Designing a minibinder against Xenopus cryptochrome DASH

The target is the photolyase/cryptochrome alpha/beta domain of cryptochrome DASH from Xenopus laevis. Its site spans helices and a neighbouring strand, where aromatic and aliphatic side chains lie among arginines and lysines.

Target sequence: RVIICLLRNDLRLHDNEVLHWAHRNADQIVPLYCFDPRHYVGTHYFNFPKTGPHRLKFLLESVRDLRITLKKKGSNLLLRRGKPEEVIEDLVKQLGNVSAVTLHEEATKEETDVESAVKQACTRLGIKYQTFWGSTL

The starting binder, 93 residues long: DPELDELWRRVMKYYNKNGKKISRRVLKQTIKDFFEDDSDDFSRRLDEALNIAVEIYGDEDDEEYYYDDDAFNGLSAEELEDILWLIIVYFSQ

Predicted starting complex, target first:
Amino acid sequence: RVIICLLRNDLRLHDNEVLHWAHRNADQIVPLYCFDPRHYVGTHYFNFPKTGPHRLKFLLESVRDLRITLKKKGSNLLLRRGKPEEVIEDLVKQLGNVSAVTLHEEATKEETDVESAVKQACTRLGIKYQTFWGSTL
Amino acid sequence: DPELDELWRRVMKYYNKNGKKISRRVLKQTIKDFFEDDSDDFSRRLDEALNIAVEIYGDEDDEEYYYDDDAFNGLSAEELEDILWLIIVYFSQ
Repeated sequence: RVIICLLRNDLRLHDNEVLHWAHRNADQIVPLYCFDPRHYVGTHYFNFPKTGPHRLKFLLESVRDLRITLKKKGSNLLLRRGKPEEVIEDLVKQLGNVSAVTLHEEATKEETDVESAVKQACTRLGIKYQTFWGSTL
Repeated sequence: DPELDELWRRVMKYYNKNGKKISRRVLKQTIKDFFEDDSDDFSRRLDEALNIAVEIYGDEDDEEYYYDDDAFNGLSAEELEDILWLIIVYFSQ
């Protein structure tokens, strides 16, 4: 049995209920981070302050640190570019033995829209949708 | 994404002709040509982005390999496309 752990703003492993629950309920976990192109829309002129590259650099360094930590625990971190619901649907079809997708709930409309789309995908695929509230970065 | 499509096309030309491999040197120069920027500052920032990309996509444990010409040889075409997208975003914001 495989559980996909969608990681979004919860890039730290300490007290991560998503990972803890997944470890208890699966033979194998797939921690997944999605670079969603919708979050990177827009052009910045290079003649003005370049805060965008520093934000992406910080995110990438956080993803790197998370992957290192997961590898030390005998796991890994799968990276994909795309909408989380589409990435998850493709991954479930590729793996063939996924029993659940688990993630933390988020409060913003953008993130609740993602949660609804992932839940709908899980329903279409016949897999469990398991969420936890509260812990984010 | 027309920018990603064009950069992808340039990179895949080398990748496909070299047995599903592209050297770091060729990848870096291809990106520099795409952005039309040969400055030392751009080159330094591109090295930073490429090193991070190897760290988050690669399976290499030796950090000195991030500068190795072979650092990108283990990556799939999909992973390379994602890296190119990240590079475009990195320099577009």

All structures and effects on binding described here are computed, and none has been measured at the bench. Swaps are always in the binder, and each mutant is built from and compared with the incumbent, the best design so far.

1. Binder I56, in helix 3, lies against target V63, R64 and L79, while loop residue G58 makes a backbone hydrogen bond to target R67. Do I56→M and G58→V improve binding? Yes, predicted binding goes up, and this mutant becomes the incumbent. M56 trades target V63 for F35 and L60 and adds a backbone bond to R67, which binder V58 also holds. The longer, flexible methionine may reach further across the hydrophobic patch, though either swap could contribute.

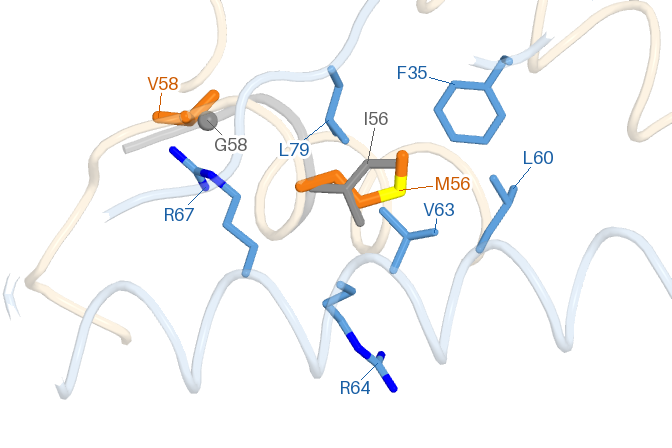
I56→M and G58→V, with old side chains gray, new ones orange, and target F35, L60, R64, R67 and L79 blue. The close-ups each come from a single predicted structure, whose polar contacts are dashed; some don't hold up in repeat predictions, and the text doesn't count them.

2. Binder M56 covers that patch, Y57 touches target L79, and binder L75 has no lasting contact. Do M56→I, Y57→F and L75→I disrupt association? No, modelled association is about the same, and the incumbent stays. The pose shifts: binder I56 lacks the contact with target R64, binder F57 meets target F35 and R81, and binder E3 reaches target T43, H44 and Y45. These gains may offset lost links to target R67 and R80.

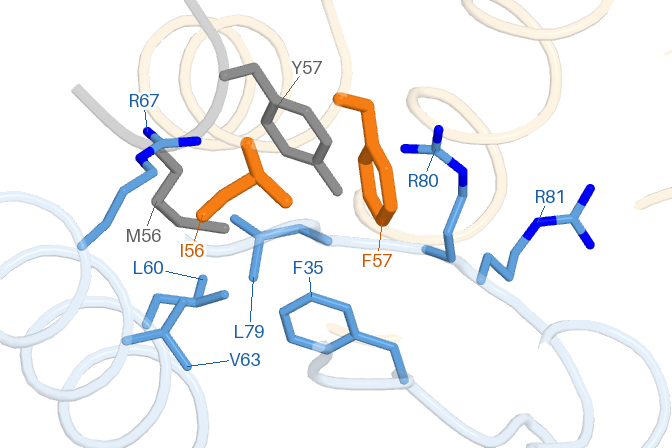
M56→I and Y57→F beside target F35, L60, L79 and R81.

3. Binder D59 bonds with target R67, K71 and N76. In helix 5, V89 touches target Y40 and L56, and Y90 touches target L56, K57 and L60. The binder's terminal Q93 meets target T51 to P53. Does binding survive D59→W, V89→W, Y90→Q and Q93→L intact? No, it is predicted to weaken sharply, with no reliable placement of the binder. Crowding by tryptophan at 89 or loss of the ring at 90 could be responsible.

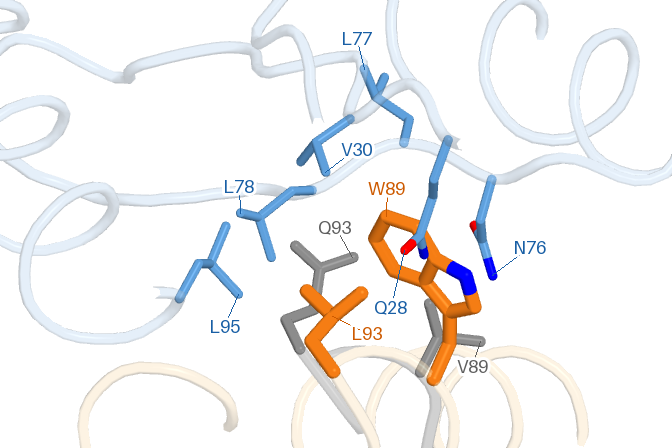
Q93→L and V89→W, with the old binder overlaid on the new pose, near target Q28, V30, N76 and L78.

4. Binder V54 grazes target R67, while binder E55, E78 and E81 form salt bridges with target R64, R80 and R81, respectively. Is the mutant with V54→A, E55→Q, E78→R and E81→K a stronger or weaker binder? Stronger, by prediction, and it becomes the incumbent. Q55 lies along target R64 and hydrogen-bonds to it, so a neutral amide may suffice there. Binder R78 and K81 now face like charges, and the contacts do not explain the gain.

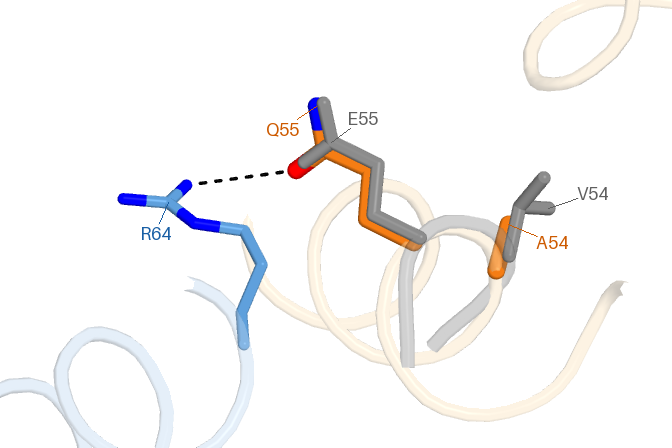
E55→Q and V54→A with target R64.

5. Binder Q55 holds target R64 and R67, V58 bonds to target R67, K81 faces target R81, and S92 has no steady partner. Do Q55→E, V58→Q, K81→I and S92→M make the binder bind better? No, it is expected to bind far worse. E55 regains its salt bridge and M92 reaches target F46, but binder M56 and Y90 leave target L60. Poorer central packing may outweigh the additions.

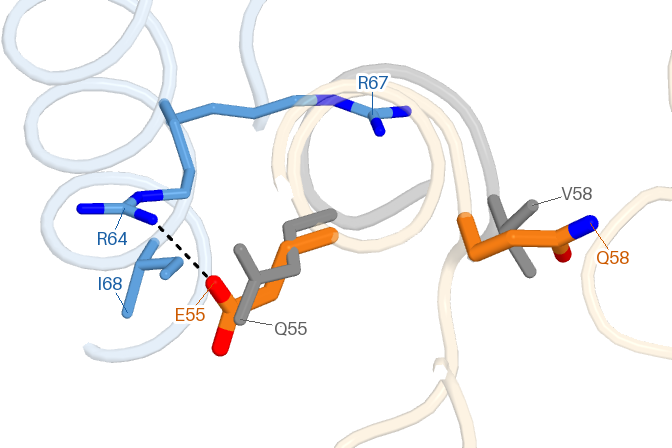
Q55→E and V58→Q beside target R64, R67 and I68.

6. Binder I52 rests on target K57 and L60, and D59 pairs with target R67 and K71. Do I52→S and D59→Q disrupt association? Yes, predicted association is severely disrupted. Serine hardly reaches the old partners, and Q59 keeps its neighbours without the salt bridges. Lost hydrophobic cover and lost charge pairing are both plausible causes.

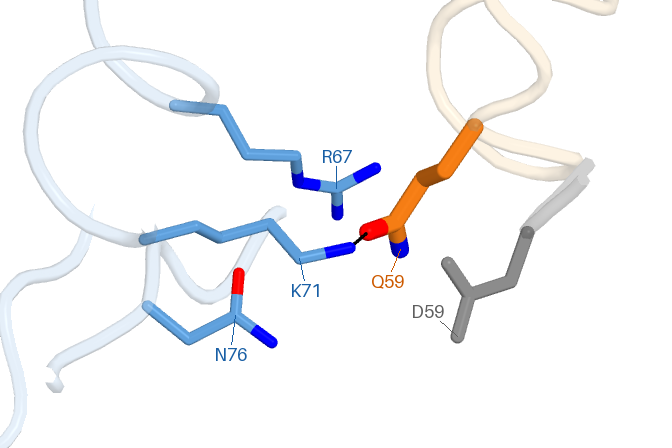
D59→Q, with the old binder overlaid on the new pose, near target R67, K71 and N76.

7. Binder M56 contacts target F35, L60, R64 and L79, while binder S92 has no regular contact. Does binding survive M56→I and S92→N intact? No, computed binding weakens. I56 misses target F35, N92 finds no partner, and binder E48 and Y90 let go of target K57. Methionine's reach probably helps, although isoleucine is tolerated alongside other swaps in the shifted pose of mutant 2.

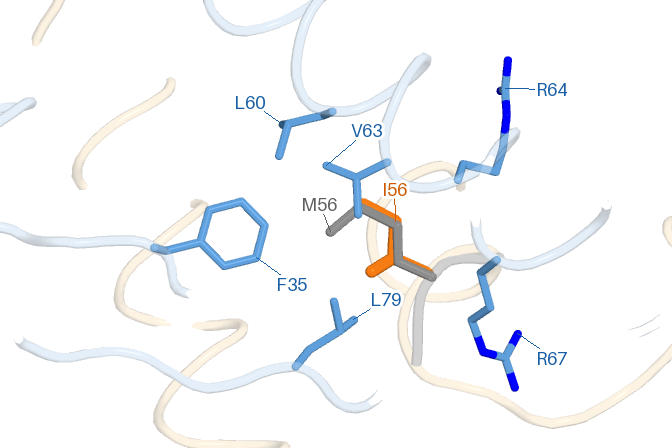
M56→I among target F35, L60, R64 and L79.

8. Binder D5 has no steady contact, Q55 hydrogen-bonds to target R64, and the V58 backbone bonds to target R67. Is the mutant with D5→E, Q55→E and V58→G stronger or weaker than the incumbent? Weaker, as modelled. E55 forms a salt bridge with target R64 and G58 keeps the backbone bond, but binder E48 loses target K57. Glycine may loosen the loop, and as in mutant 5, restoring the acid at 55 comes with no net benefit.

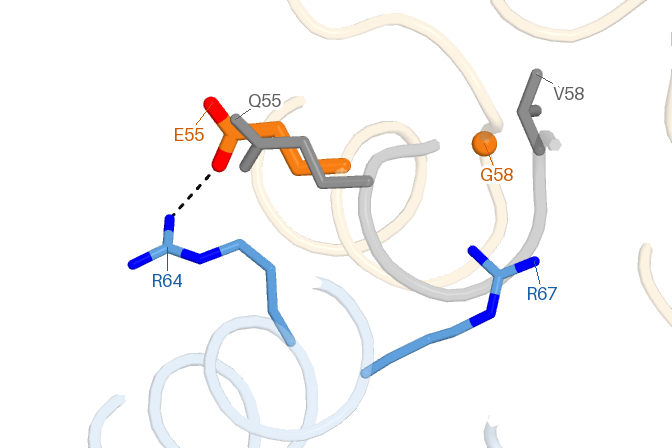
Q55→E and V58→G with target R64 and R67.

9. Binder Q55 lies along target R64, and V89 sits against target Y40 and L56. Do Q55→D and V89→Y improve binding? No, predicted binding is far worse, and no dependable pose emerges. Together with mutant 3, this suggests little room for a large ring at 89, though the short aspartate could also hurt.

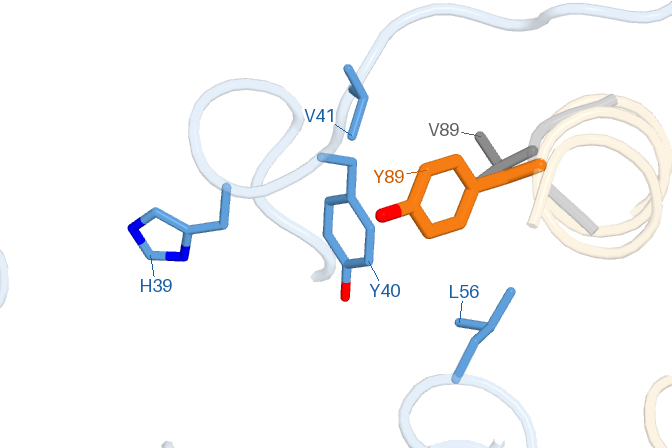
V89→Y beside target H39, Y40, V41 and L56.

10. Binder D82 pairs with target R81, and W85 spreads over target F35, P37, Y40 and R81. Do D82→Y and W85→D disrupt association? Yes, modelled association suffers badly, and the binder's position becomes uncertain. Aspartate cannot replace tryptophan's broad nonpolar face, and removing the acid at 82 probably adds to the cost.

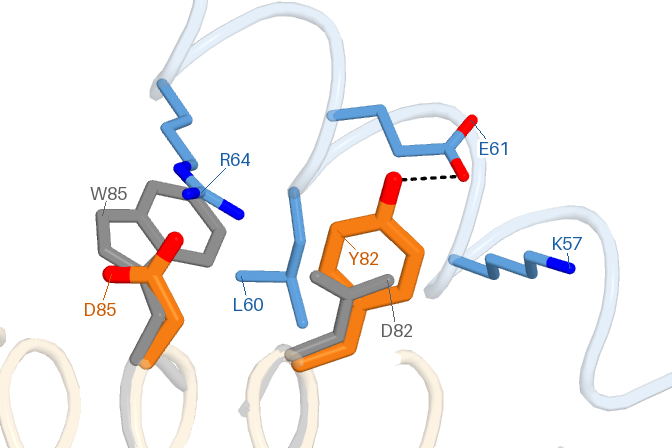
D82→Y and W85→D, with the old binder overlaid on the new pose, near target K57, L60, E61 and R64.

11. Binder A49 and I87 make no lasting target contact, and E60 only brushes target K71. Does binding survive A49→L, E60→S and I87→V intact? Yes, and it is predicted to improve, making this the incumbent. L49 just reaches target L60, S60 still brushes target K71, and V87 stays off the interface. Binder Q55 loses its hydrogen bond to target R64. The contacts offer little explanation, though packing within the binder may change.

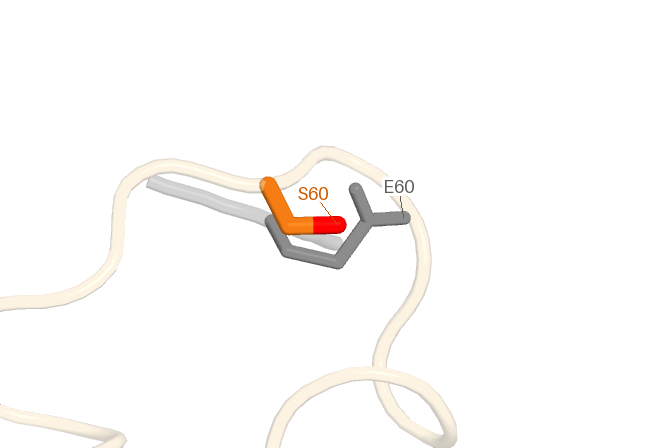
E60→S, with no target residue near enough to draw.

12. Binder D82 pairs with target R81, and L86 lies on target F35 and L60. Is the mutant with D82→Q and L86→R a stronger or weaker binder? Much weaker, by prediction, with no trustworthy pose. Placing arginine's charge against a hydrophobic patch is probably costly, as may be losing the salt bridge.

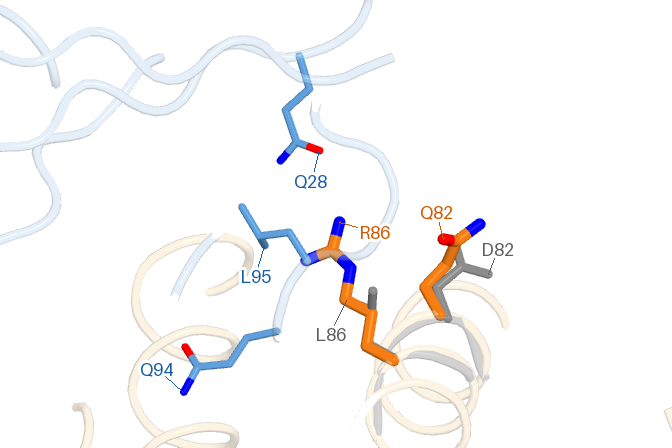
L86→R and D82→Q, with the old binder overlaid on the new pose, near target Q28, Q94 and L95.

13. Binder A54 grazes target R67, D82 pairs with target R81, and Q93 touches target P53. Do A54→W, D82→Q and Q93→A make binding better? No, computed binding falls steeply. W54 finds no steady partner, A93 keeps its contact, and Q82 hydrogen-bonds to the backbone of target L79 and R81. Those bonds may be a poor substitute for charge pairing, although this swap is never tested alone.

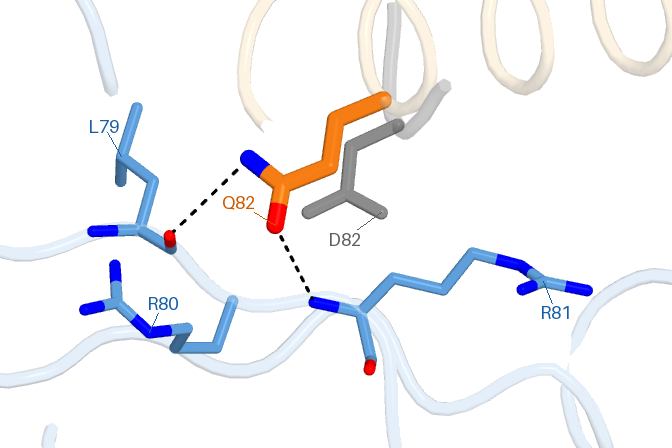
D82→Q beside target L79, R80 and R81.

14. Binder Y57 rests on target L79, L86 on target F35 and L60, and Q93 on target P53. Do Y57→M, L86→M and Q93→Y disrupt association? Yes, heavily, according to the prediction. Y93 adds contacts with target T43, T51 and G52, but M57 only skims the surface, M86 loses target L60, and binder M56 loses target F35. Gains at the tail apparently cannot repay looser central packing.

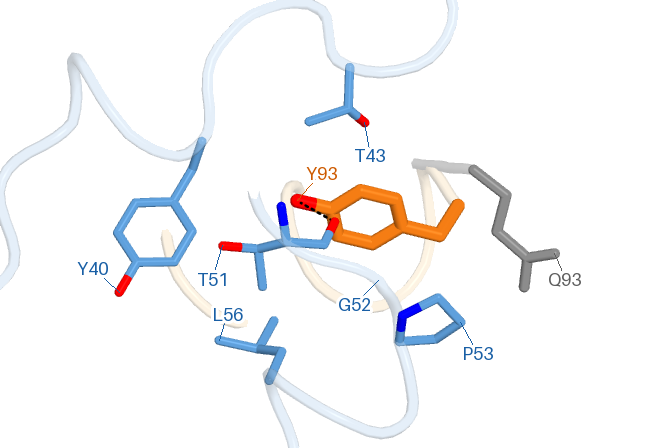
Q93→Y with target T43, T51, G52 and P53.

15. Binder I52 touches target L60 and E61, and M56 covers the hydrophobic patch. Binder R78 and Q93 meet target R80 and P53, respectively. Does binding survive I52→W, M56→E, R78→E and Q93→W intact? No, it is expected to weaken greatly, and the binder cannot be placed with confidence. A buried charge at 56 and excess bulk at 52 are likely suspects.

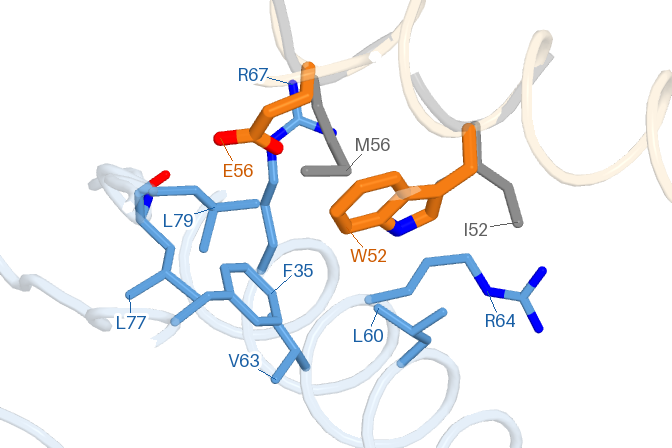
M56→E and I52→W, with the old binder overlaid on the new pose, near target F35, L60, R64 and L79.

16. Binder M56 spans target F35, L60, R64 and L79, while binder D68 has no steady contact. Is the mutant with M56→V and D68→S stronger or weaker than the incumbent? Its modelled binding is weaker. V56 keeps target L60 and R64 but loses F35 and L79, and S68 remains unengaged. Valine is probably too short to span the patch.

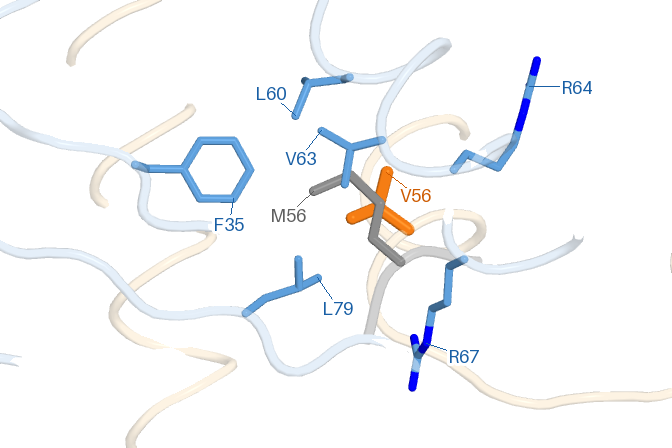
M56→V among target F35, L60, R64 and L79.

17. Binder Q55 lies on target R64, D59 pairs with target K71, R78 leans on target R80, and Q93 touches target P53. Do Q55→W, D59→W, R78→Y and Q93→M improve binding? No, predicted binding is worse. W55 adds target I68, W59 lies on target K71 and N76, and M93 adds target F46, G52 and L56, while Y78 disengages. Extra nonpolar contact at the rim may not make up for the lost salt bridge.

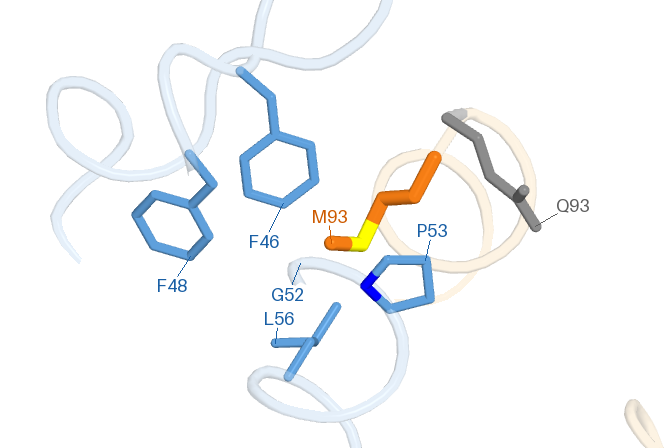
Q93→M beside target F46, F48, G52, P53 and L56.

The best design overall is mutant 11, which has a confidently modelled interface and is predicted to bind far better than the start. It carries A49→L, V54→A, E55→Q, I56→M, G58→V, E60→S, E78→R, E81→K and I87→V.

Its sequence: DPELDELWRRVMKYYNKNGKKISRRVLKQTIKDFFEDDSDDFSRRLDELLNIAAQMYVDSDDEEYYYDDDAFNGLSARELKDILWLVIVYFSQ

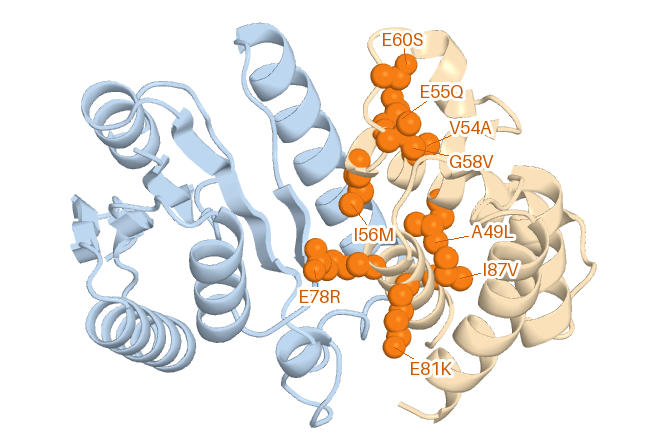
The whole final complex, with the target pale blue, the binder pale orange, and side chains that differ from the start as orange spheres.

Because the swaps come in groups, preferences at single positions are inferences. The predictions favor a close hydrophobic fit from binder helices 3 and 5 over target F35, Y40, L56, L60 and L79. On the binder, that means a long, flexible methionine at 56, aliphatic I52 and L86, a compact V89, and aromatic Y57, W85 and Y90. Around this core they favor binder acids E48, D59 and D82 opposite target K57, K71 and R81, a neutral glutamine at 55 along target R64, and backbone hydrogen bonds to target R67.

They disfavor charges at binder positions 56, 85 and 86, shorter side chains at 52 and 56, large rings at 89, and loss of the acid at 59 or 82. Not every target arginine needs an opposing acid, and extra contacts at the binder's tail are not predicted to compensate for a disturbed core.